# Mutating a nanobody against a bacterial DUF5615 protein

The target is a bacterial DUF5615 domain-containing protein: MRIKLDENLGARGAVILRAGGCDVATVVEEDVCSASDEALIAVCRAEGRTLVSLDKDFTSILRFPPARYTGIVVLRLREPVRLEAIENALHRFLAASTATNLAGKLWIIDAHRIREFEGPESQ

The starting nanobody, numbered sequentially like the target, is: QVQLVESGGGLVQAGGSLRLSCAASGAIFSLQGMTWFRQAPGKEREFVAAVHFGEGYRTYLPSVKGRFTISRDNAKNTVYLQMSSLKPEDTAVYYCGGALSEDVDDEEDIDYWGQGTQVTVSS

Predicted structure:
Amino acid sequence: MRIKLDENLGARGAVILRAGGCDVATVVEEDVCSASDEALIAVCRAEGRTLVSLDKDFTSILRFPPARYTGIVVLRLREPVRLEAIENALHRFLAASTATNLAGKLWIIDAHRIREFEGPESQ
Amino acid sequence: QVQLVESGGGLVQAGGSLRLSCAASGAIFSLQGMTWFRQAPGKEREFVAAVHFGEGYRTYLPSVKGRFTISRDNAKNTVYLQMSSLKPEDTAVYYCGGALSEDVDDEEDIDYWGQGTQVTVSS
């Protein structure tokens, strides 16, 4: 799976995802303003990468309709965000995403639940 | 008054699949979502998966995400739980719940319950 990892998830997040078999690219230059959210997700779309982020703004289905993108994953962790919680959430992501195509989907992952939104219900 | 009827349980070998059904009837327009819970012998009832009717979110217990899929057939007012890669620890009575509020993933907020259907996974 090809991933764009938000800078806040750091080098440890990249190590975990790469050990799980992911092709990981990190955000280098776009962490400074709210205008960068639209730019970041546009880059993810252009590169065909699933976005993995701590930024709850990406859960807005009006701003970021999941159908337009190649997968959006938001880790919703209890403040203050500890490194162990990040690592545990990434392991939950890897386990749940095995053999899964996240294109067109939004996942919200917390300690107890994975919430999935996918555009119009396909049934 | 809402009536919920589960079906599709049974005995299956580890690694196998089952599809549970929950048919809703009566005053079903008041439901905000439908939910599967399960209870193994000697354990508390635990949340498995839910579908939220308004926004279309599906919510999962992390240990079943990727193996179980909840879906809704709007024409039949039926919610399904497709279970695959079943393990002995999935053995339980599976209960369908209906909620009048948007809090569809908490047992305390479930307003209507089905009778349950037994799922047994042998090793």

All structures and binding effects here are computed, and only experiments could confirm them.

## Round 1

The nanobody receives G56->Q, Y57->F and R58->Y in CDR2, and D105->E in CDR3. G56 grazes target E116 and F117, Y57 rests against target R115 and F117, and R58 shares a backbone hydrogen bond with target E116. D105 holds target R113 through a salt bridge and a backbone hydrogen bond.

The variant is predicted to bind far more weakly and has no reliable pose, so the starting design remains the current lead. Glutamate keeps the charge at 105 but reaches farther, which may misplace it, though any of the mutations could be responsible.

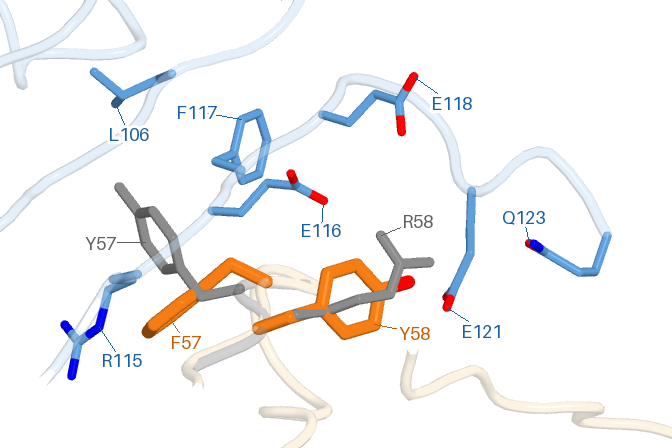
R58->Y and Y57->F overlaid on the starting pose near target R115, E116 and F117, with old side chains gray, new ones orange and target residues blue. Only one of the repeated predictions is pictured each time, with dashes for its possible hydrogen bonds; the text follows the consensus of the predictions, so the two can differ.

## Round 2

E55->G, G56->D, Y57->F and T59->K all fall in CDR2. E55 brushes target F117, next to the contacts of G56 and Y57. Binder T59 leans on target R113 and hydrogen-bonds to target R115.

The predicted effect is strongly negative, with no dependable placement on the target. Lysine at 59 would put a positive charge beside those arginines, so repulsion is one plausible cause.

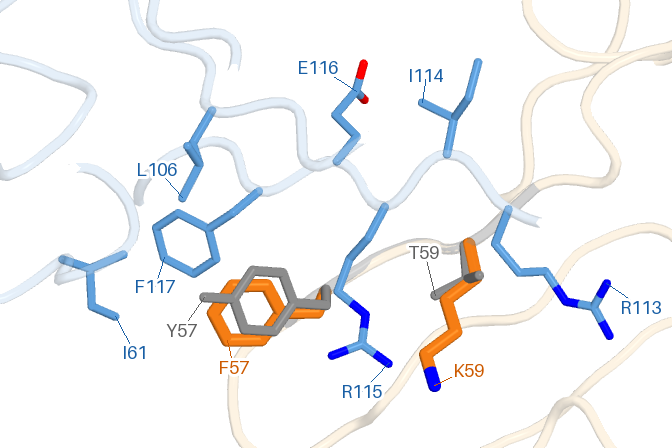
Y57->F and T59->K laid onto the starting pose, with target R113, R115 and F117.

## Round 3

E55->M and Y57->H replace CDR2 residues that both meet target F117, the tyrosine also touching target R115.

Much weaker binding is predicted, and the pose is uncertain. Histidine is smaller and more polar than tyrosine and may cover this patch poorly.

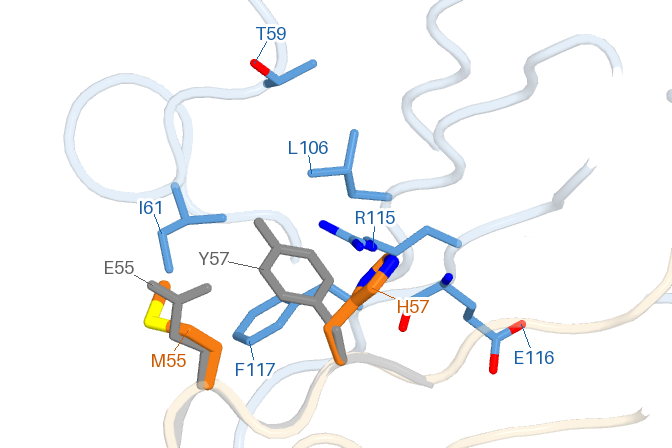
Y57->H and E55->M superposed on the starting pose, beside target R115 and F117.

## Round 4

E55->F and Y57->M alter the same pair facing target F117. They come with A99->S and E102->Y, at CDR3 positions without lasting target contact.

This combination is predicted to bind far more weakly. No trustworthy complex emerges, so contacts cannot show which mutation matters.

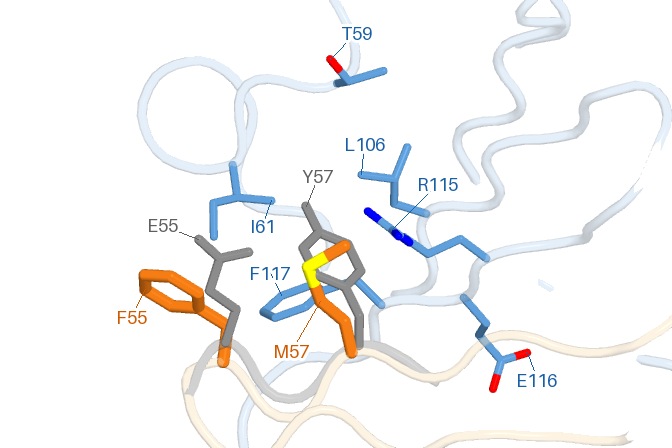
Y57->M and E55->F placed on the starting pose, near target R115 and F117.

## Round 5

G56->D, Y57->F and R58->I change the CDR2 stretch lying along target R115 to F117. D105->S replaces the salt-bridge partner of target R113.

The predicted effect is large and negative, and the nanobody finds no convincing position. Serine cannot form a salt bridge, and aspartate at 56 could be repelled by target E116. Either may contribute.

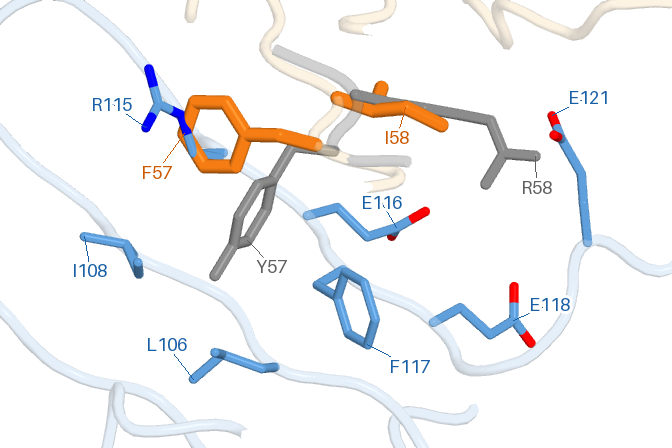
Y57->F and R58->I overlaid on the starting pose, with target R115, E116 and F117.

## Round 6

E55->M, Y57->V and R58->I put hydrophobic side chains where CDR2 meets target R115 to F117. D105->N swaps the acid facing target R113 for an amide.

Predicted binding is far weaker, without a well-defined pose. Asparagine preserves the shape of aspartate but loses its charge, while valine has much less reach than tyrosine. Their effects cannot be separated here.

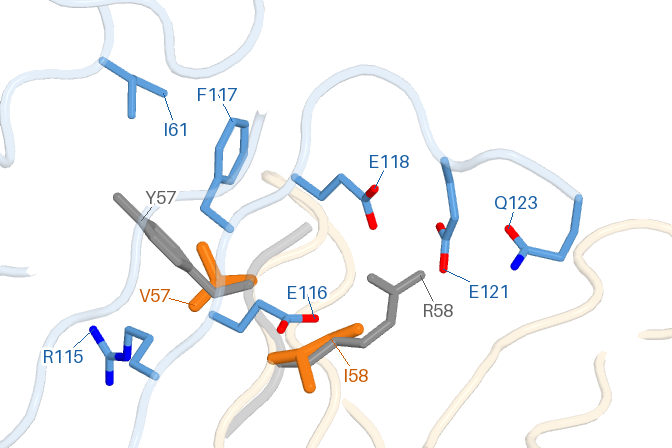
Y57->V and R58->I laid onto the starting pose, beside target R115, E116 and F117.

## Round 7

The mutations are E55->H, Y57->L, R58->L and D105->Y. The old residues at 55 and 57 contact target F117, R58 pairs with the backbone of target E116, and D105 engages target R113.

The design is predicted to bind much more weakly, and its placement is unresolved. Leucine can still make backbone hydrogen bonds, so any cost at 58 probably involves losing the arginine side chain near an acidic patch. The lost charge at 105 is another candidate.

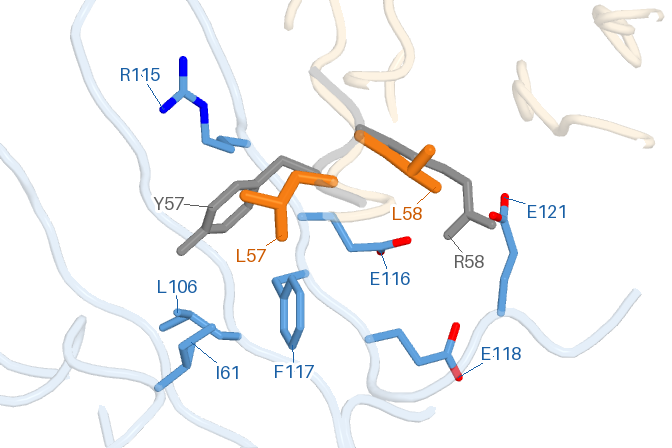
Y57->L and R58->L superposed on the starting pose, near target R115 to E118.

## Round 8

E55->Q, G56->R, Y57->F and R58->P rewrite a continuous piece of CDR2. It touches target R115 and F117 and includes the backbone link from R58 to target E116.

Here the predicted effect is strongly negative, with no credible pose. Proline lacks a backbone NH and restricts the chain, so it could disrupt that link.

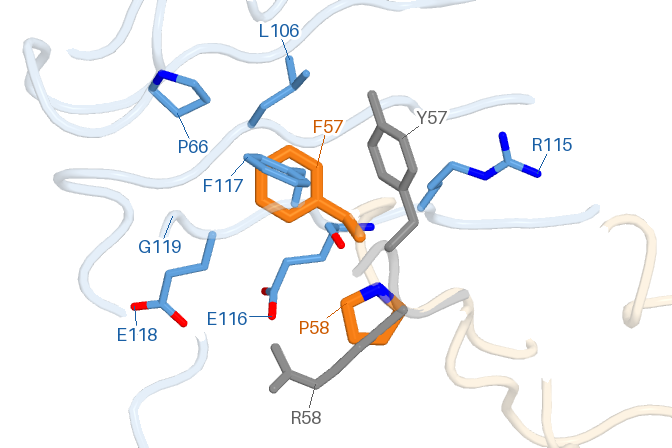
Y57->F and R58->P placed on the starting pose, with target R115 to E118.

## Round 9

G56->K and Y57->E introduce opposite charges into CDR2. The glycine lightly touches target E116 and F117, and the tyrosine lies against target R115 and F117.

Predicted binding is essentially unchanged, and the starting design stays the current lead. E57 forms a salt bridge with target R115 and still contacts F117, while K56 only skims target E116 to G119. The new ion pair may offset the lost ring. At least in this pairing, position 57 need not be aromatic.

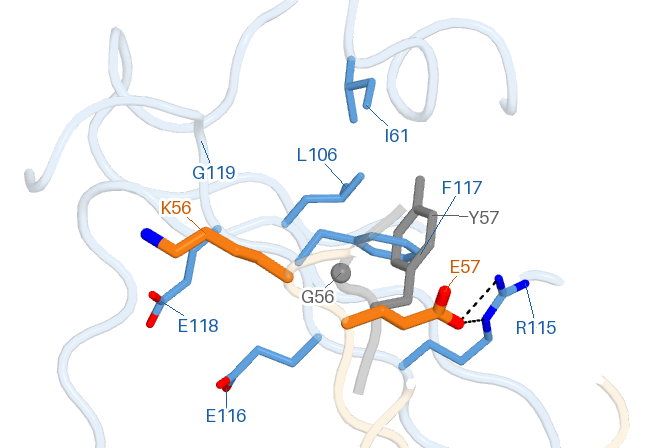
Y57->E and G56->K beside target R115 to G119.

## Round 10

T59->N in CDR2 accompanies D105->S in CDR3. Both old residues contact target R113, and the threonine also hydrogen-bonds to target R115.

The pair is predicted to bind far more weakly and yields no reliable complex. Asparagine lacks threonine's methyl group and serine lacks aspartate's charge, so packing and attraction around target R113 may suffer together.

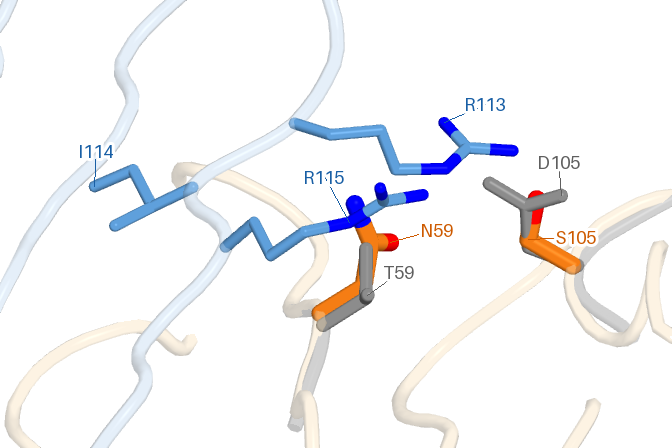
T59->N and D105->S overlaid on the starting pose, near target R113, I114 and R115.

## Round 11

Y57->F removes the hydroxyl from the ring resting on target R115 and F117. A99->S, E102->Y and E108->D change CDR3 residues with no persistent target contact.

The predicted effect is negative, and the pose is again uncertain. The hydroxyl may matter, or CDR3 may change shape, but the contacts do not explain the result.

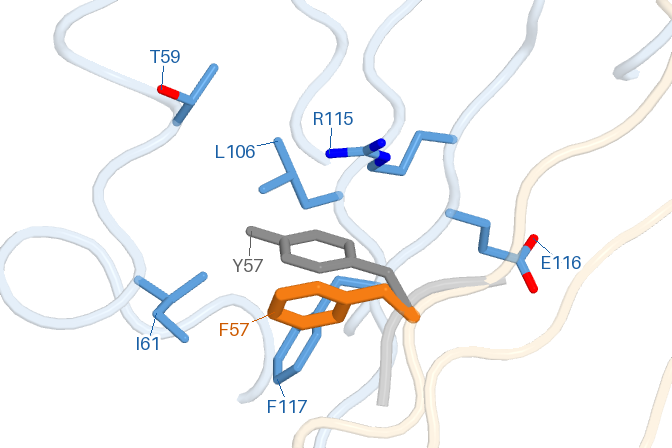
Y57->F laid onto the starting pose, beside target R115 and F117.

## Round 12

E55->M and Y57->M place methionines in CDR2, where glutamate grazes target F117 and tyrosine contacts target R115 and F117.

This variant is predicted to bind far more tightly and becomes the current lead, carrying both mutations forward. M55 still only brushes target F117, and M57 lies against target R115. Binder D105 gains a salt bridge to that arginine.

Round 3 differs only in having histidine at 57, so methionine is the favored residue of the two in this setting. Its flexible chain may fit along R115 while letting D105 approach. Yet M57 is no guarantee, since round 4 also contains it, with different accompanying mutations.

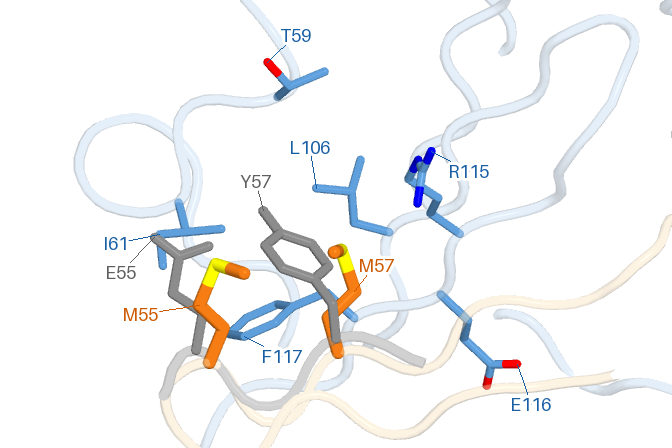
Y57->M and E55->M near target R115 and F117.

## Round 13

The current lead receives G56->S, R58->K, T59->N and D105->N. G56 still grazes target E116 and F117, and R58 now adds salt bridges with target E116 and E118 to its backbone bond. Binder T59 and D105 each engage target R113 and R115.

Far weaker binding is predicted, with no settled pose. Lysine keeps the charge at 58, but N105 cannot ion-pair with the arginines, which may be part of the loss.

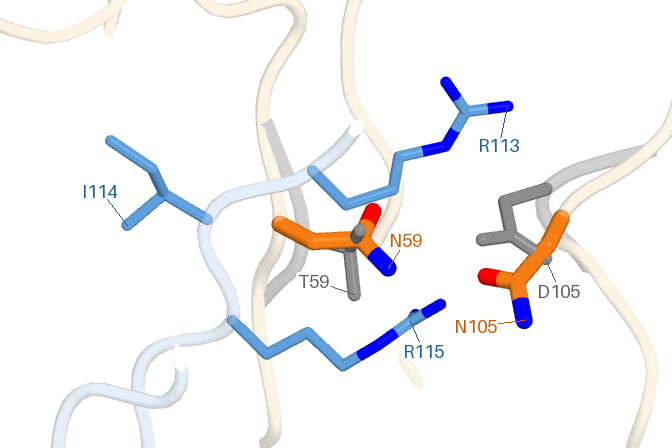
D105->N and T59->N superposed on the current lead's pose, with target R113, I114 and R115.

## Round 14

M57->D, R58->T, T59->Q and D105->E all affect direct contacts. The old residues at 57, 59 and 105 meet target R115, the last two also meet target R113, and R58 bridges to target E116 and E118.

The predicted effect is sharply negative, and no dependable pose appears. Although acids at 57 and 105 match the arginines in charge, their reach may be unsuitable, and T58 gives up the attraction to the glutamates.

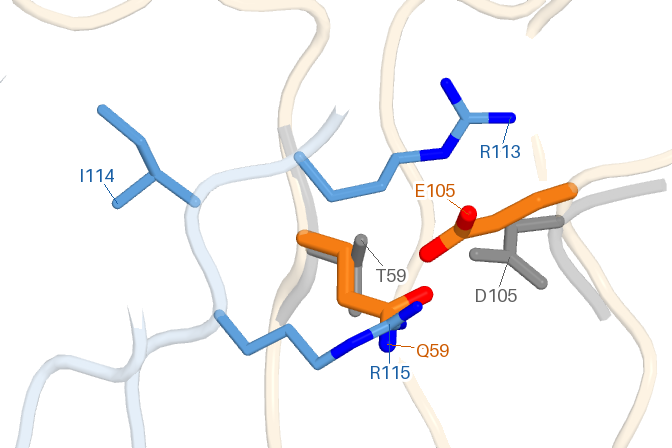
D105->E and T59->Q placed on the current lead's pose, near target R113 and R115.

## Round 15

R58->S and T59->K shift a positive charge one step along CDR2. R58 pairs with target E116 and E118, while binder T59 sits against target R113 and R115.

The variant is predicted to bind much more weakly, with its position unresolved. Neighboring residues in an extended chain point in opposite directions, so the charge probably leaves acidic partners and ends up facing basic ones.

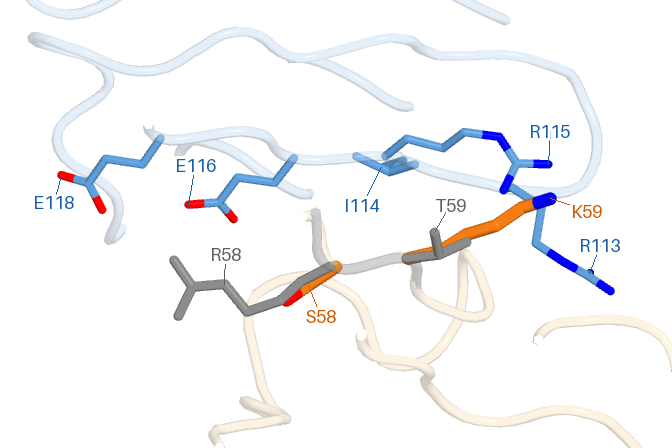
R58->S and T59->K overlaid on the current lead's pose, with target R113, R115, E116 and E118.

## Round 16

G54->I in CDR2 and A99->S in CDR3 replace residues that make no regular contact with the target.

The predicted effect is about neutral, so the round 12 design remains the current lead. Neither new side chain gains a steady contact, which probably explains the tolerance. It also makes S99 a less likely culprit in rounds 4 and 11.

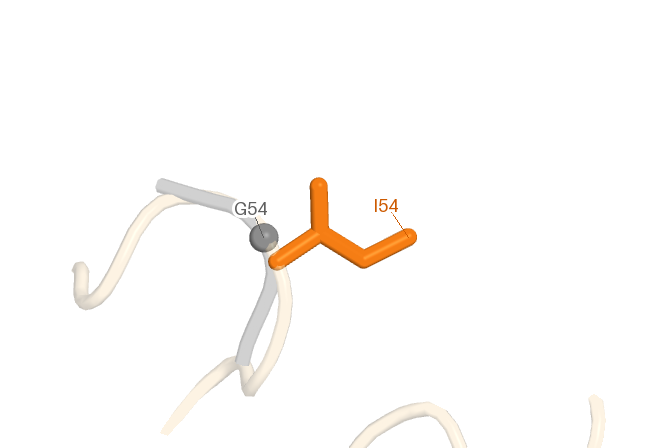
G54->I, with no target residue close enough to be drawn.

## Round 17

R58->W and T59->Q in CDR2 join D105->Q and D106->E in CDR3. R58 bridges to target E116 and E118, binder T59 and D105 hold target R113 and R115, and D106 just reaches target R113.

Binding is predicted to be far weaker, and no convincing complex forms. Neutral residues at 58 and 105 cannot keep their salt bridges, and a longer acid at 106 apparently does not compensate.

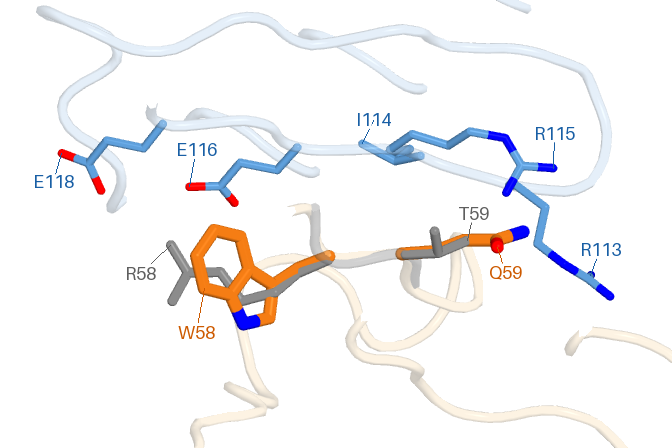
R58->W and T59->Q laid onto the current lead's pose, beside target R113, R115, E116 and E118.

## Round 18

H52->N, G54->S and T59->I in CDR2 come with E102->K in CDR3. Of the old residues, only T59 steadily contacts the target, resting on R113 and R115 and hydrogen-bonding to the latter.

The design is predicted to bind more tightly and becomes the current lead with all these mutations. I59 loses the hydrogen bond but stays against both arginines, and binder D106 gains a salt bridge to target R113. N52, S54 and K102 make no lasting target contact.

Isoleucine is beta-branched like threonine and may suit the hydrocarbon stems of the arginines. The other mutations could act indirectly, so none can take sole credit.

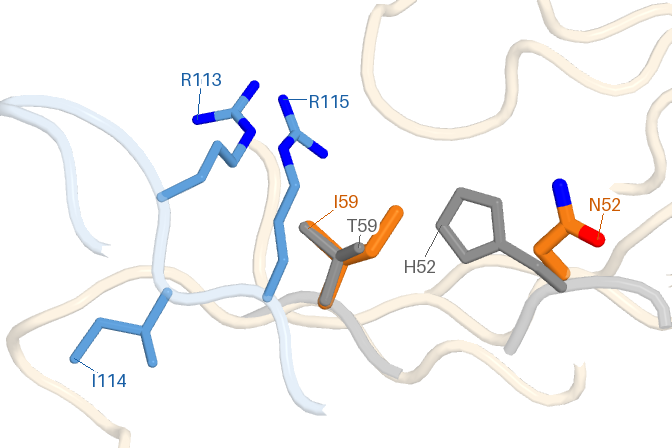
T59->I and H52->N, with target R113, I114 and R115.

## What the target wants from a binder

The best design overall comes from round 18: QVQLVESGGGLVQAGGSLRLSCAASGAIFSLQGMTWFRQAPGKEREFVAAVNFSMGMRIYLPSVKGRFTISRDNAKNTVYLQMSSLKPEDTAVYYCGGALSKDVDDEEDIDYWGQGTQVTVSS

It carries H52->N, G54->S, E55->M, Y57->M, T59->I and E102->K. It is predicted to bind far more tightly than the starting nanobody, with moderate confidence in the modelled interface.

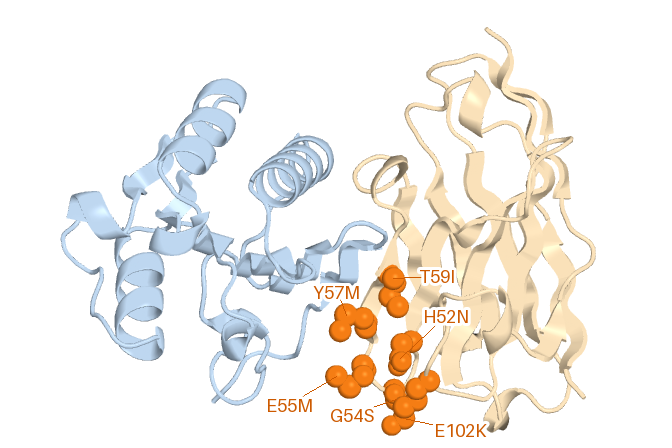
The final complex, with the target pale blue, the binder pale orange and side chains that differ from the start as orange spheres.

The predictions favor a binder that runs along the target strand from R113 to F117. Binder R58 and Y60 pair with the backbone of target E116 and I114. Framework residues, never mutated here, add support: F47 rests on target R113, P62 meets target R92 and H112 to I114, and K65 lies against target A96, W107 and I114 while forming a salt bridge with E116.

Target R113 and R115 appear to want nonpolar contact along their stems and acids at their tips. Binder I59 and flexible M57, which also reaches target F117, supply the packing, and D105 and D106 supply the charge. On the acidic side, arginine at binder position 58 suits target E116 and E118, despite the like charge of target K105 nearby.

The predictions disfavor replacing binder R58 or D105, and placing lysine, asparagine or glutamine at 59. Phenylalanine at 57 likewise appears only in variants predicted to bind more weakly. Each of these mutations is tested alongside others, so the warnings reflect recurring patterns rather than isolated effects.